Minibinder notes: the DUF3127 domain-containing protein from Bacteroidota

A tryptophan on a strand is the most distinctive residue of this site on the DUF3127 domain-containing protein from Bacteroidota. A second tryptophan lies near it, and around the pair are phenylalanines, lysines, arginines and a glutamate, so greasy and charged surface sit side by side. The structures and the outcomes below are all computed, none measured, and experiments could show different binding effects from those a model predicts.

Target sequence: METTAKLKKIFPIVTGQGKNGTWKKQELLFEIGGQYPKSLFGAIWGDKVDTTLLKEGNTLRLFFDIESREFNGRWYTDVKIWKLEPETGSTSSPLQDSPPVSDVAPDDLGYDPMDPLPF

Starting minibinder sequence: SPYKEFVEFELSVAEAMIAVFRAYLKENPDDDPEIVALYRARLRRLESFYADMLRHIEAEEAQ

Structure prediction before any mutation:
């Protein structure tokens, strides 16, 4: 999936040890434009994504996957970012006739920072 | 078991993240209120997720 978003907050890099070595995760908060601005909360894993573009206030093109997991009757949805590009990209796309990105943003789950209850 | 190992990894990630967010809040109590609120909200969600996973494991082991 792909969208254009403004980087609002860069959370700290977190590392740890897993069965297959050291893991690294960094969470990011984005704002998706439009008539009703929406938040997108996602993460980068490991070192495969170019993070030189991570500056709060930057508008970026995000490439991401969405995964949901269930525990104890609750669903947890993650947004996994696998690529970042500048807003205007240095490479011209031959043709861009894709629909807008708004219909794929999962913002109605229990990921509300104002709600203290887990989801 | 493979399922148990997967859940233990998810717990370890959540635990590491909780530690980092708690450390930030302890070290920066008077930072920008909007930023502090974001960290607090995320920390509550992480703690709730961690508690849910622990309850899930305990229920599985009781069977």
């Amino acid at each position: 999936m792909e969208t254009t978003a403004k980087l609002k907050k860069i959370f700290p890099i977190v590392t740890g040890q897993g069965k297959n070595g050291t893991w690294k995760k960094q969470e990011l908060l984005f704002e998706i434009g439009g008539q009703y601005p929406k938040s997108l909360f996602g993460a980068i894993w490991g070192d495969k994504v170019d993070t030189t573009l991570l500056k709060e206030g930057n508008t970026l093109r995000l490439f991401f996957d969405i995964e949901s997991r269930e525990f104890n009757g609750r669903w947890y949805t993650d947004v996994k970012i696998w690529k970042l590009e500048p807003e205007t990209g240095s490479t011209s796309s031959p043709l861009q006739d894709s629909p807008p990105v708004s219909d794929v943003a999962p913002d109605d789950l229990g990921y509300d920072p104002m709600d203290p209850l887990p989801f | 078991s493979p399922y148990k190992e997967f859940v233990e990894f998810e717990l370890s990630v959540a635990e590491a993240m909780i530690a980092v967010f708690r450390a930030y809040l302890k070290e920066n109590p008077d930072d920008d209120p909007e930023i502090v609120a974001l960290y607090r909200a995320r920390l509550r969600r992480l703690e709730s997720f961690y508690a849910d996973m622990l309850r899930h494991i305990e229920a599985e082991e009781a069977q």

The tryptophans are target Trp23 and Trp45. The binder lays two helices over the site. On helix 1, Phe9 and Val13 rest against both tryptophans, Met17 reaches Val14, Lys25 and Glu27, and Glu5 pairs with Lys19. On helix 2, Tyr39 covers Lys9, Phe11 and Pro12, Arg42 pairs with Glu27, and Phe49 sits on Phe71 and Tyr76. This is the first working design.

The first mutant carries tyrosine 3 to phenylalanine, phenylalanine 6 to leucine and arginine 42 to isoleucine. Tyr3 only grazes target Phe71, Phe6 lies on Arg69, and Arg42 pairs with Glu27 while resting on Phe41, with Lys25 close by. The result is a large predicted loss, and the working design stays. The model no longer settles on a binding pose, so there are no new contacts to read. Isoleucine has no charge to offer Glu27, which may be part of the reason.

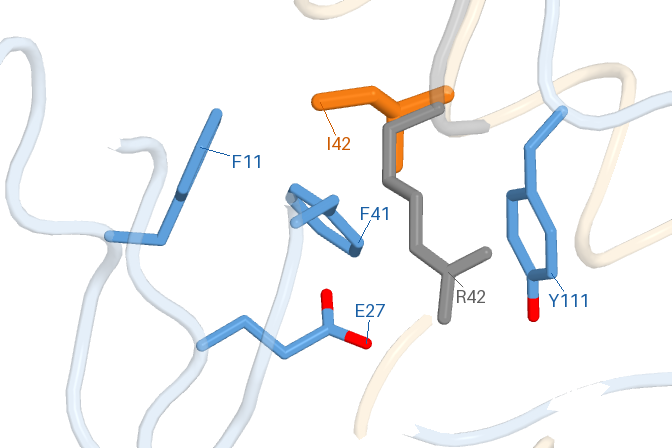
Arginine 42 to isoleucine, with the old side chain in gray, the new one in orange and target residues Phe11, Glu27, Phe41 and Tyr111 in blue. The close-ups each come from a single predicted structure, whose polar contacts are dashed; the text follows the consensus of the predictions, so the two can differ.

Next come valine 13 to isoleucine, on helix 1 against Trp23 and Trp45, and alanine 41 to leucine, on helix 2 with no steady target contact. This pair brings a predicted loss and is not kept. Ile13 still touches both tryptophans and Leu41 still finds no partner, while the pose shifts and Leu38 gains Phe11. The contacts don't explain the loss.

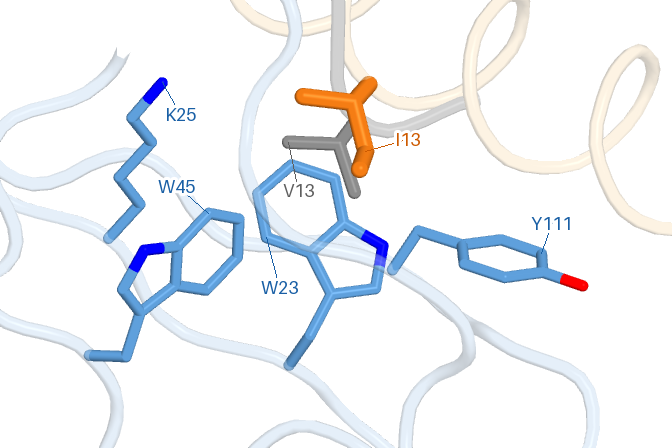
Valine 13 to isoleucine, near target residues Trp23, Lys25, Trp45 and Tyr111.

Another mutant combines serine 12 to alanine, arginine 44 to glutamate and arginine 45 to lysine. Ser12 brushes Trp23; the two arginines on helix 2 hold no steady target contact. A predicted loss follows, and the working design is unchanged. Ala12 brushes Trp23 just as serine did, and Glu44 and Lys45 gain nothing steady, so the cause remains open.

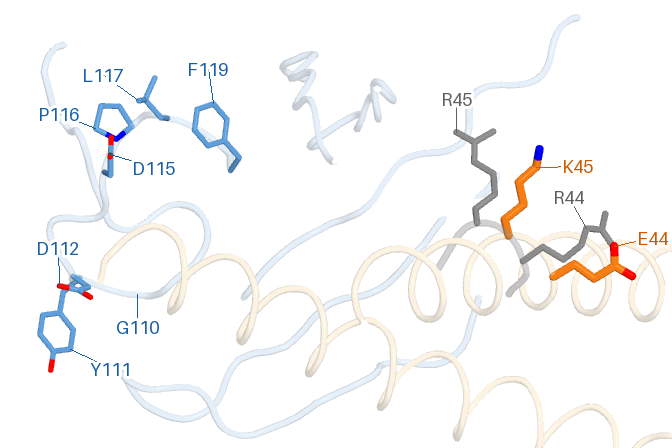
Arginine 44 to glutamate and arginine 45 to lysine, with target residues Gly110 to Asp112 and Asp115 to Phe119 partly drawn.

Arginines 42, 44 and 45 all become lysine in the mutant that follows. Only Arg42 has clear partners beforehand: Glu27, Phe41 and, less comfortably, Lys25. The model again gives a predicted loss, and none of the three mutations is carried forward. Lys42 keeps both the salt bridge to Glu27 and the contact with Phe41, the other lysines find no steady partner, and the pose shifts. Nothing in these contacts accounts for the drop.

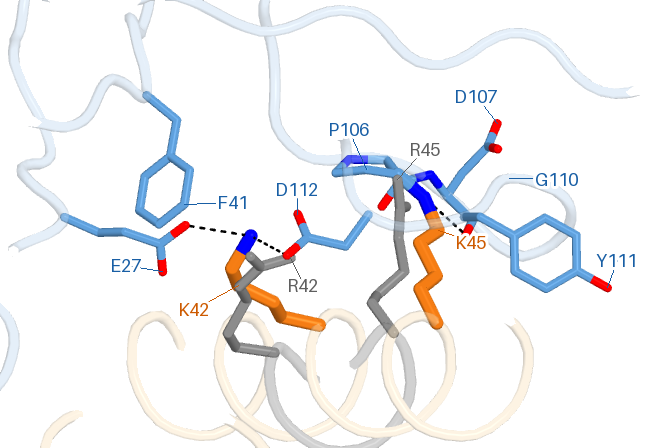
Arginine 42 to lysine and arginine 45 to lysine, near target residues Glu27, Phe41, Tyr111 and Asp112.

Phenylalanine 6 to glutamate, arginine 45 to lysine and leucine 46 to arginine are tried together. Phe6 lies on Arg69, while Arg45 and Leu46 have no steady contact. Here there is a predicted gain, and all three mutations enter the working design. Glu6 makes no steady contact, Lys45 grazes Tyr76, and Arg46 pairs with Glu27 despite having Lys25 nearby. Elsewhere Phe21 gains Glu27, and Tyr24 gains Phe11 and a hydrogen bond to Lys9, while Tyr39 leaves Pro12. The new charge pairing at 46 may contribute, but no mutation is isolated.

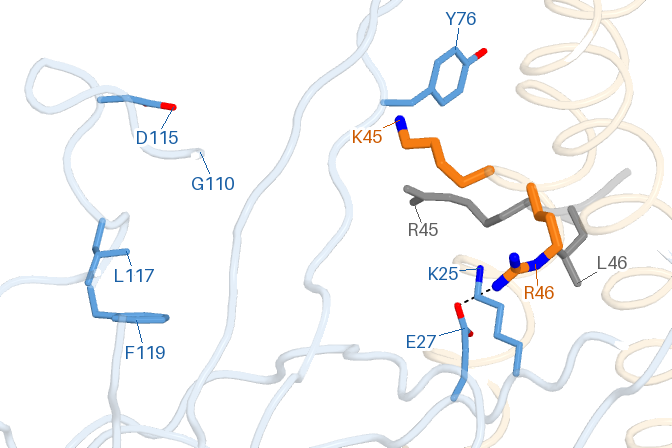
Arginine 45 to lysine and leucine 46 to arginine, near target residues Lys25, Glu27 and Tyr76.

With Arg42 now pairing with both Glu27 and Asp78 and resting on Phe41, the next mutant has arginine 42 to lysine and arginine 46 to glutamate. The prediction is essentially level, so the working design stays. Lys42 holds Glu27 and Phe41 and adds Phe11, whereas Glu46 sits near Glu27, a like charge. Tyr39 regains Pro12, but Tyr24 loses its hydrogen bond to Lys9. Gains and losses may simply offset, which warns against giving Arg46 too much credit.

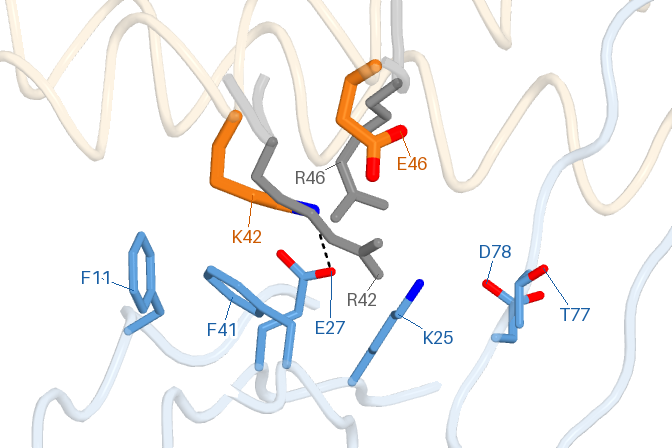
Arginine 42 to lysine and arginine 46 to glutamate, near target residues Phe11, Lys25, Glu27, Phe41 and Asp78.

Glutamate 10 to lysine, phenylalanine 21 to arginine and phenylalanine 49 to tyrosine make up another mutant. Glu10 pairs with Arg69, Phe21 lies on Glu27, and Phe49 covers Phe71 and Tyr76. The three together bring a large predicted loss and are dropped. Lys10 only grazes Tyr111 and its neighbors, Arg21 pairs with Glu27, and Tyr49 keeps Phe71 but not Tyr76. The pose shifts, and Phe9 and Val13 both leave Trp45. One likely factor is that lysine, with its positive charge, cannot pair with Arg69.

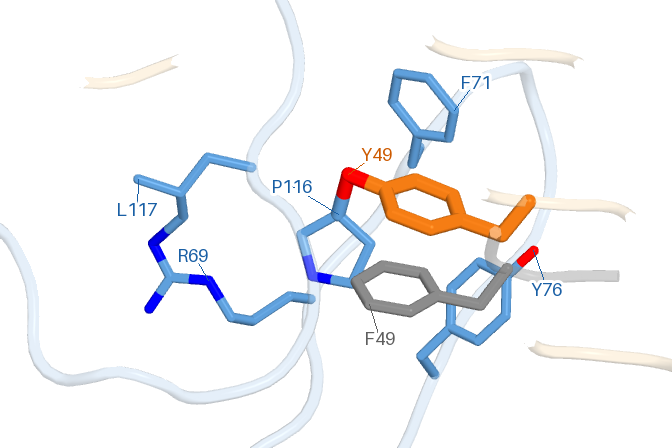
Phenylalanine 49 to tyrosine, near target residues Arg69, Phe71 and Tyr76.

The following mutant has alanine 16 to glycine, tyrosine 39 to phenylalanine and arginine 42 to methionine. Ala16 sits on Trp23, Tyr39 on Phe11 and Phe41, and Arg42 bridges to Glu27 and Asp78. A large predicted loss results, leaving the working design as it was. Gly16 merely brushes Val14 and Trp23, Phe39 lies on Phe11 and Pro12, and Met42 touches only Phe11 and Phe41. The pose also shifts, and Tyr24 loses Lys9 and Phe11. Uncharged methionine cannot replace arginine's salt bridges, a probable part of the cost.

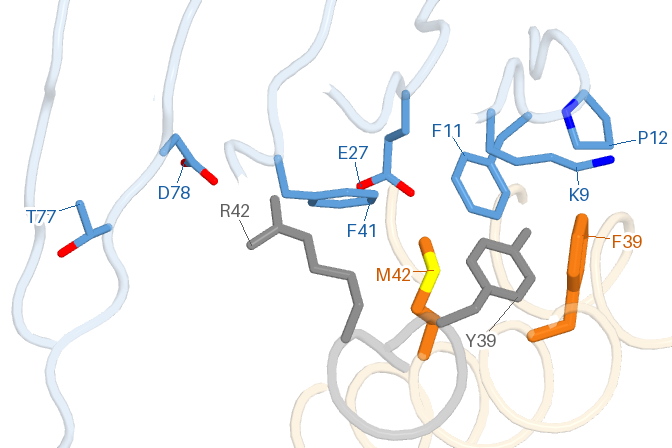
Tyrosine 39 to phenylalanine and arginine 42 to methionine, near target residues Phe11, Pro12, Glu27, Phe41 and Asp78.

Arginine 42 to lysine returns, this time with phenylalanine 49 to tyrosine. The old residues are Arg42 on Glu27, Asp78 and Phe41, and Phe49 on Phe71 and Tyr76. The model predicts a loss, and neither mutation is kept. Lys42 retains only Phe41, while Tyr49 keeps both aromatic partners and adds a hydrogen bond to Arg69. Phe9 also leaves Trp45. The missing salt bridges at 42 may outweigh the new hydrogen bond.

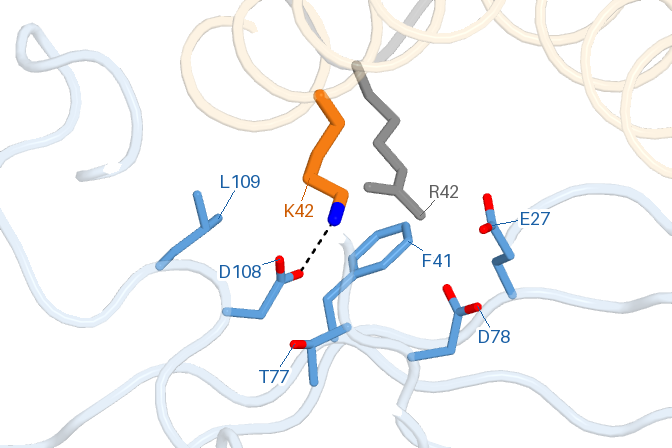
Arginine 42 to lysine, near target residues Glu27, Phe41 and Asp78.

Serine 12 to alanine also returns, now beside tyrosine 39 to isoleucine. Ser12 brushes Trp23, and Tyr39 rests on Phe11 and Phe41. This mutant shows a predicted gain and becomes the working design. Ala12 brushes Trp23 as before, and Ile39 keeps Phe11 but gives up Phe41, which Phe21 now reaches. Ala16 trades Trp23 for Val14, and Val20 trades Val14 for Phe11. The contacts don't show which mutation helps.

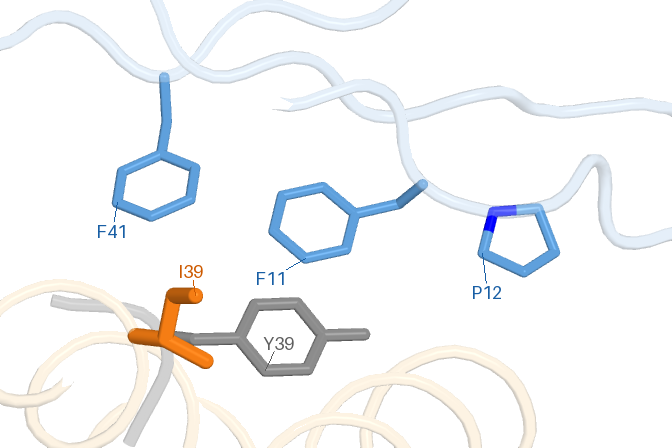
Tyrosine 39 to isoleucine, near target residues Phe11, Pro12 and Phe41.

Three apolar swaps follow: alanine 16 to leucine, phenylalanine 21 to valine and phenylalanine 49 to leucine. Ala16 touches Val14, Phe21 spans Phe11, Glu27 and Phe41, and Phe49 lies on Tyr76. The outcome is a large predicted loss, and none is adopted. Leu16 still meets Val14, Leu49 touches Phe71 and Tyr76, but Val21 keeps only Phe11. The pose shifts, and Glu10 loses Arg69. Valine's smaller side chain may cover too little here.

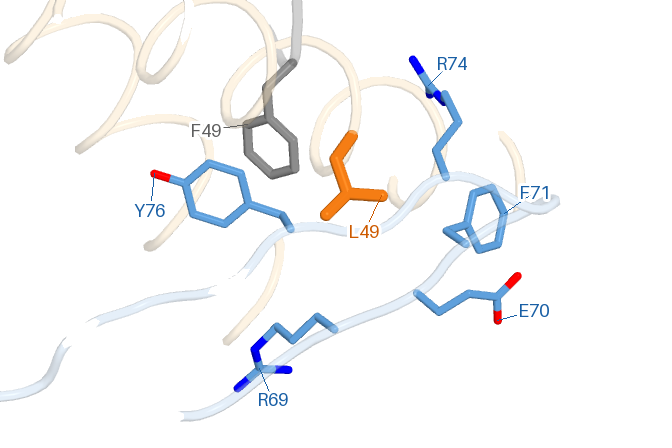
Phenylalanine 49 to leucine, near target residues Arg69, Glu70, Phe71, Arg74 and Tyr76.

Alanine 12 to lysine and alanine 16 to lysine put two long, charged side chains on helix 1, where Ala12 brushes Trp23 and Ala16 sits on Val14. The prediction barely moves, and the working design keeps its alanines. Lys12 grazes Gln17 and Trp23, and Lys16 touches Val14 and Trp23. The extra reach seems tolerated rather than rewarded.

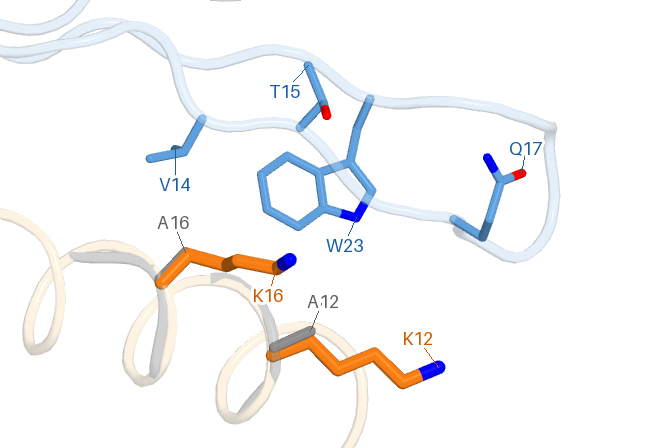
Alanine 12 to lysine and alanine 16 to lysine, near target residues Val14, Thr15, Gln17 and Trp23.

Valine 20 to threonine is paired with isoleucine 39 to tyrosine, which restores the starting residue at 39. Val20 lies on Phe11 and Pro12, and Ile39 on Phe11. There is a predicted gain, and both mutations are carried forward. Thr20 moves to Val14, while Tyr39 covers Phe11, Glu27 and Phe41 and hydrogen-bonds to Glu27. The pose shifts, and Glu6 now pairs with Arg69. Tyrosine's mix of aromatic and polar character probably suits this mixed patch, though threonine's share is unknown.

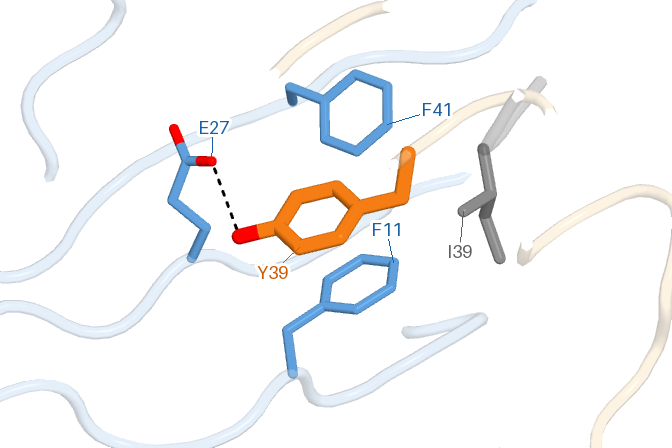
Isoleucine 39 to tyrosine, near target residues Phe11, Glu27 and Phe41.

Phenylalanine 9 to tyrosine, against Trp23 and Trp45, is joined by leucine 43 to lysine, where leucine grazes Glu27. The pair gives a large predicted loss, and the working design stands. Tyr9 still touches both tryptophans and Lys43 gains a salt bridge to Glu27, but Asp52 loses Arg74. Tyrosine's added polarity may be unwelcome between tryptophans, though the contacts don't settle it.

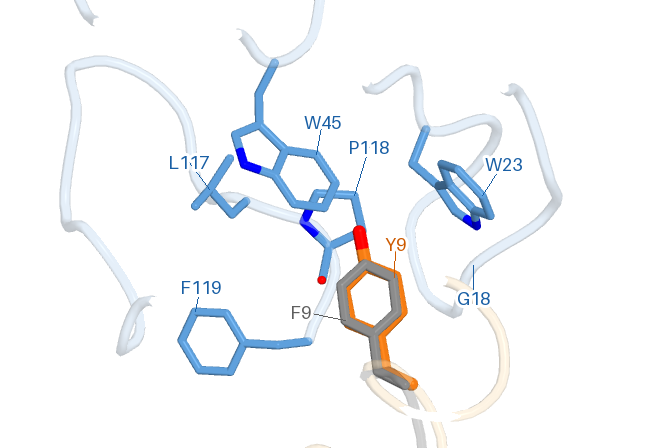
Phenylalanine 9 to tyrosine, near target residues Gly18, Trp23, Trp45 and Pro118.

Another mutant joins glutamate 5 to aspartate, glutamate 6 to isoleucine and tyrosine 24 to isoleucine. Glu5 pairs with Lys19, Glu6 with Arg69, and Tyr24 hydrogen-bonds to Lys9 and rests on Pro12. A large predicted loss rules the set out. Asp5 keeps Lys19, Ile6 turns to Leu109 and Tyr111, and Ile24 retains only Pro12. The pose shifts, and Tyr39 loses its hydrogen bond to Glu27. Isoleucine's apolar side chain can replace neither polar link, a plausible cause.

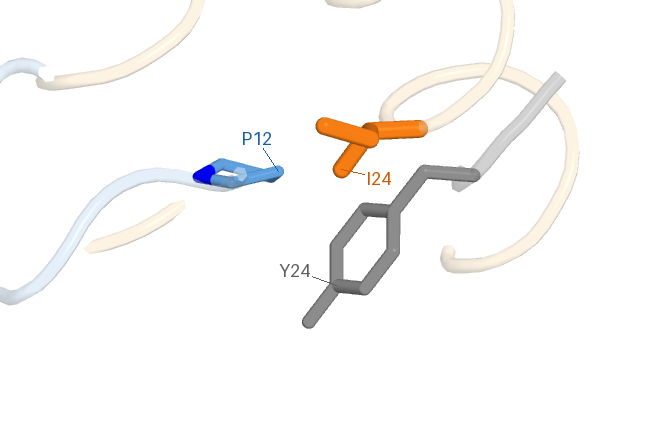
Tyrosine 24 to isoleucine, near target residue Pro12.

Glutamate 10 to phenylalanine, methionine 17 to arginine and tyrosine 39 to histidine are combined next. Glu10 grazes Arg69, Met17 lies on Val14, Lys25 and Glu27, and Tyr39 covers Phe11, Glu27 and Phe41. The predicted loss is large, and the working design remains. The model finds no dependable pose, so new contacts can't be judged. Arginine 17 would bring positive charge near Lys25, one possible problem among several.

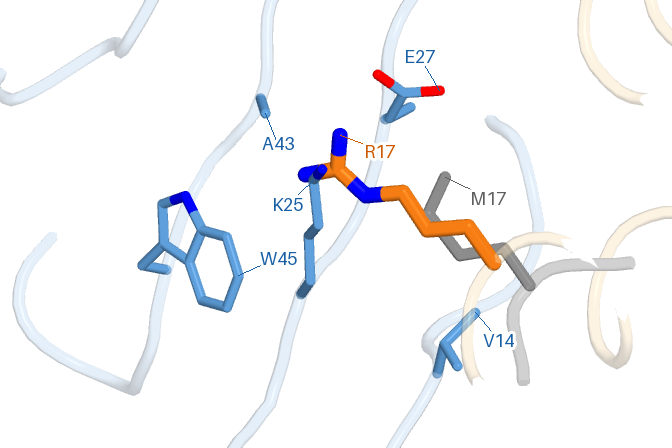
Methionine 17 to arginine, near target residues Val14, Lys25, Glu27 and Trp45.

The best design overall is therefore the one with threonine 20 and tyrosine 39. It differs from the start by Glu6, Ala12, Thr20, Lys45 and Arg46, and the model gives it a large predicted gain over that start.

Final minibinder sequence: SPYKEEVEFELAVAEAMIATFRAYLKENPDDDPEIVALYRARLRKRESFYADMLRHIEAEEAQ

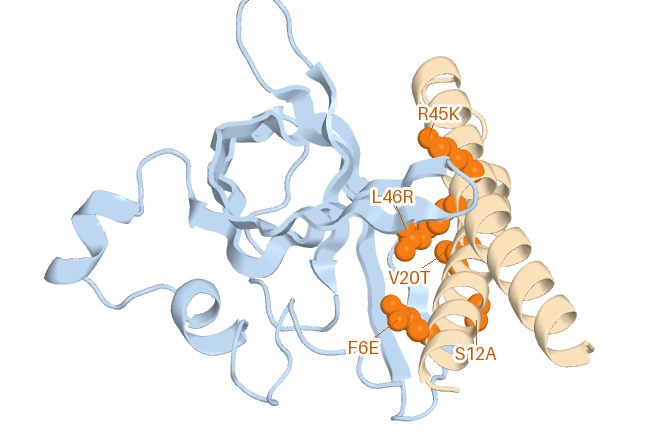
The whole final complex, with the target in pale blue, the binder in pale orange and the side chains that differ from the start as orange spheres.

What this target wants, as far as the predictions go, is a greasy core edged with matched charges. Against Trp23 and Trp45 they favor phenylalanine at 9 and valine at 13; tyrosine and isoleucine there came only in losing combinations. Methionine 17 and phenylalanine 21 fill the neighboring surface, and arginine at either position, or valine at 21, appeared only in large losses. Position 39 favors tyrosine, which can meet Phe11 and Phe41 and also bond to Glu27, though isoleucine was once part of a gain. Phenylalanine 49 covers Phe71 and Tyr76, and neither tyrosine nor leucine improved on it in combination.

Around that core, the predictions favor acidic residues at 5 and 6, facing Lys19 and Arg69, and tyrosine at 24, by Lys9 and Pro12. Position 42 wants a positive charge for Glu27: the uncharged replacements came with large losses, while lysine ranged from level to worse. Arginine 46 belongs to the best design, but its own value is uncertain. Small residues suffice at 12 and 16, where lysine is tolerated. The main things to avoid are uncharged side chains at 42, positive charge facing Arg69, and trimmed or charged replacements for the large apolar residues. Most mutations were tested in groups, so each of these lessons deserves a test on its own.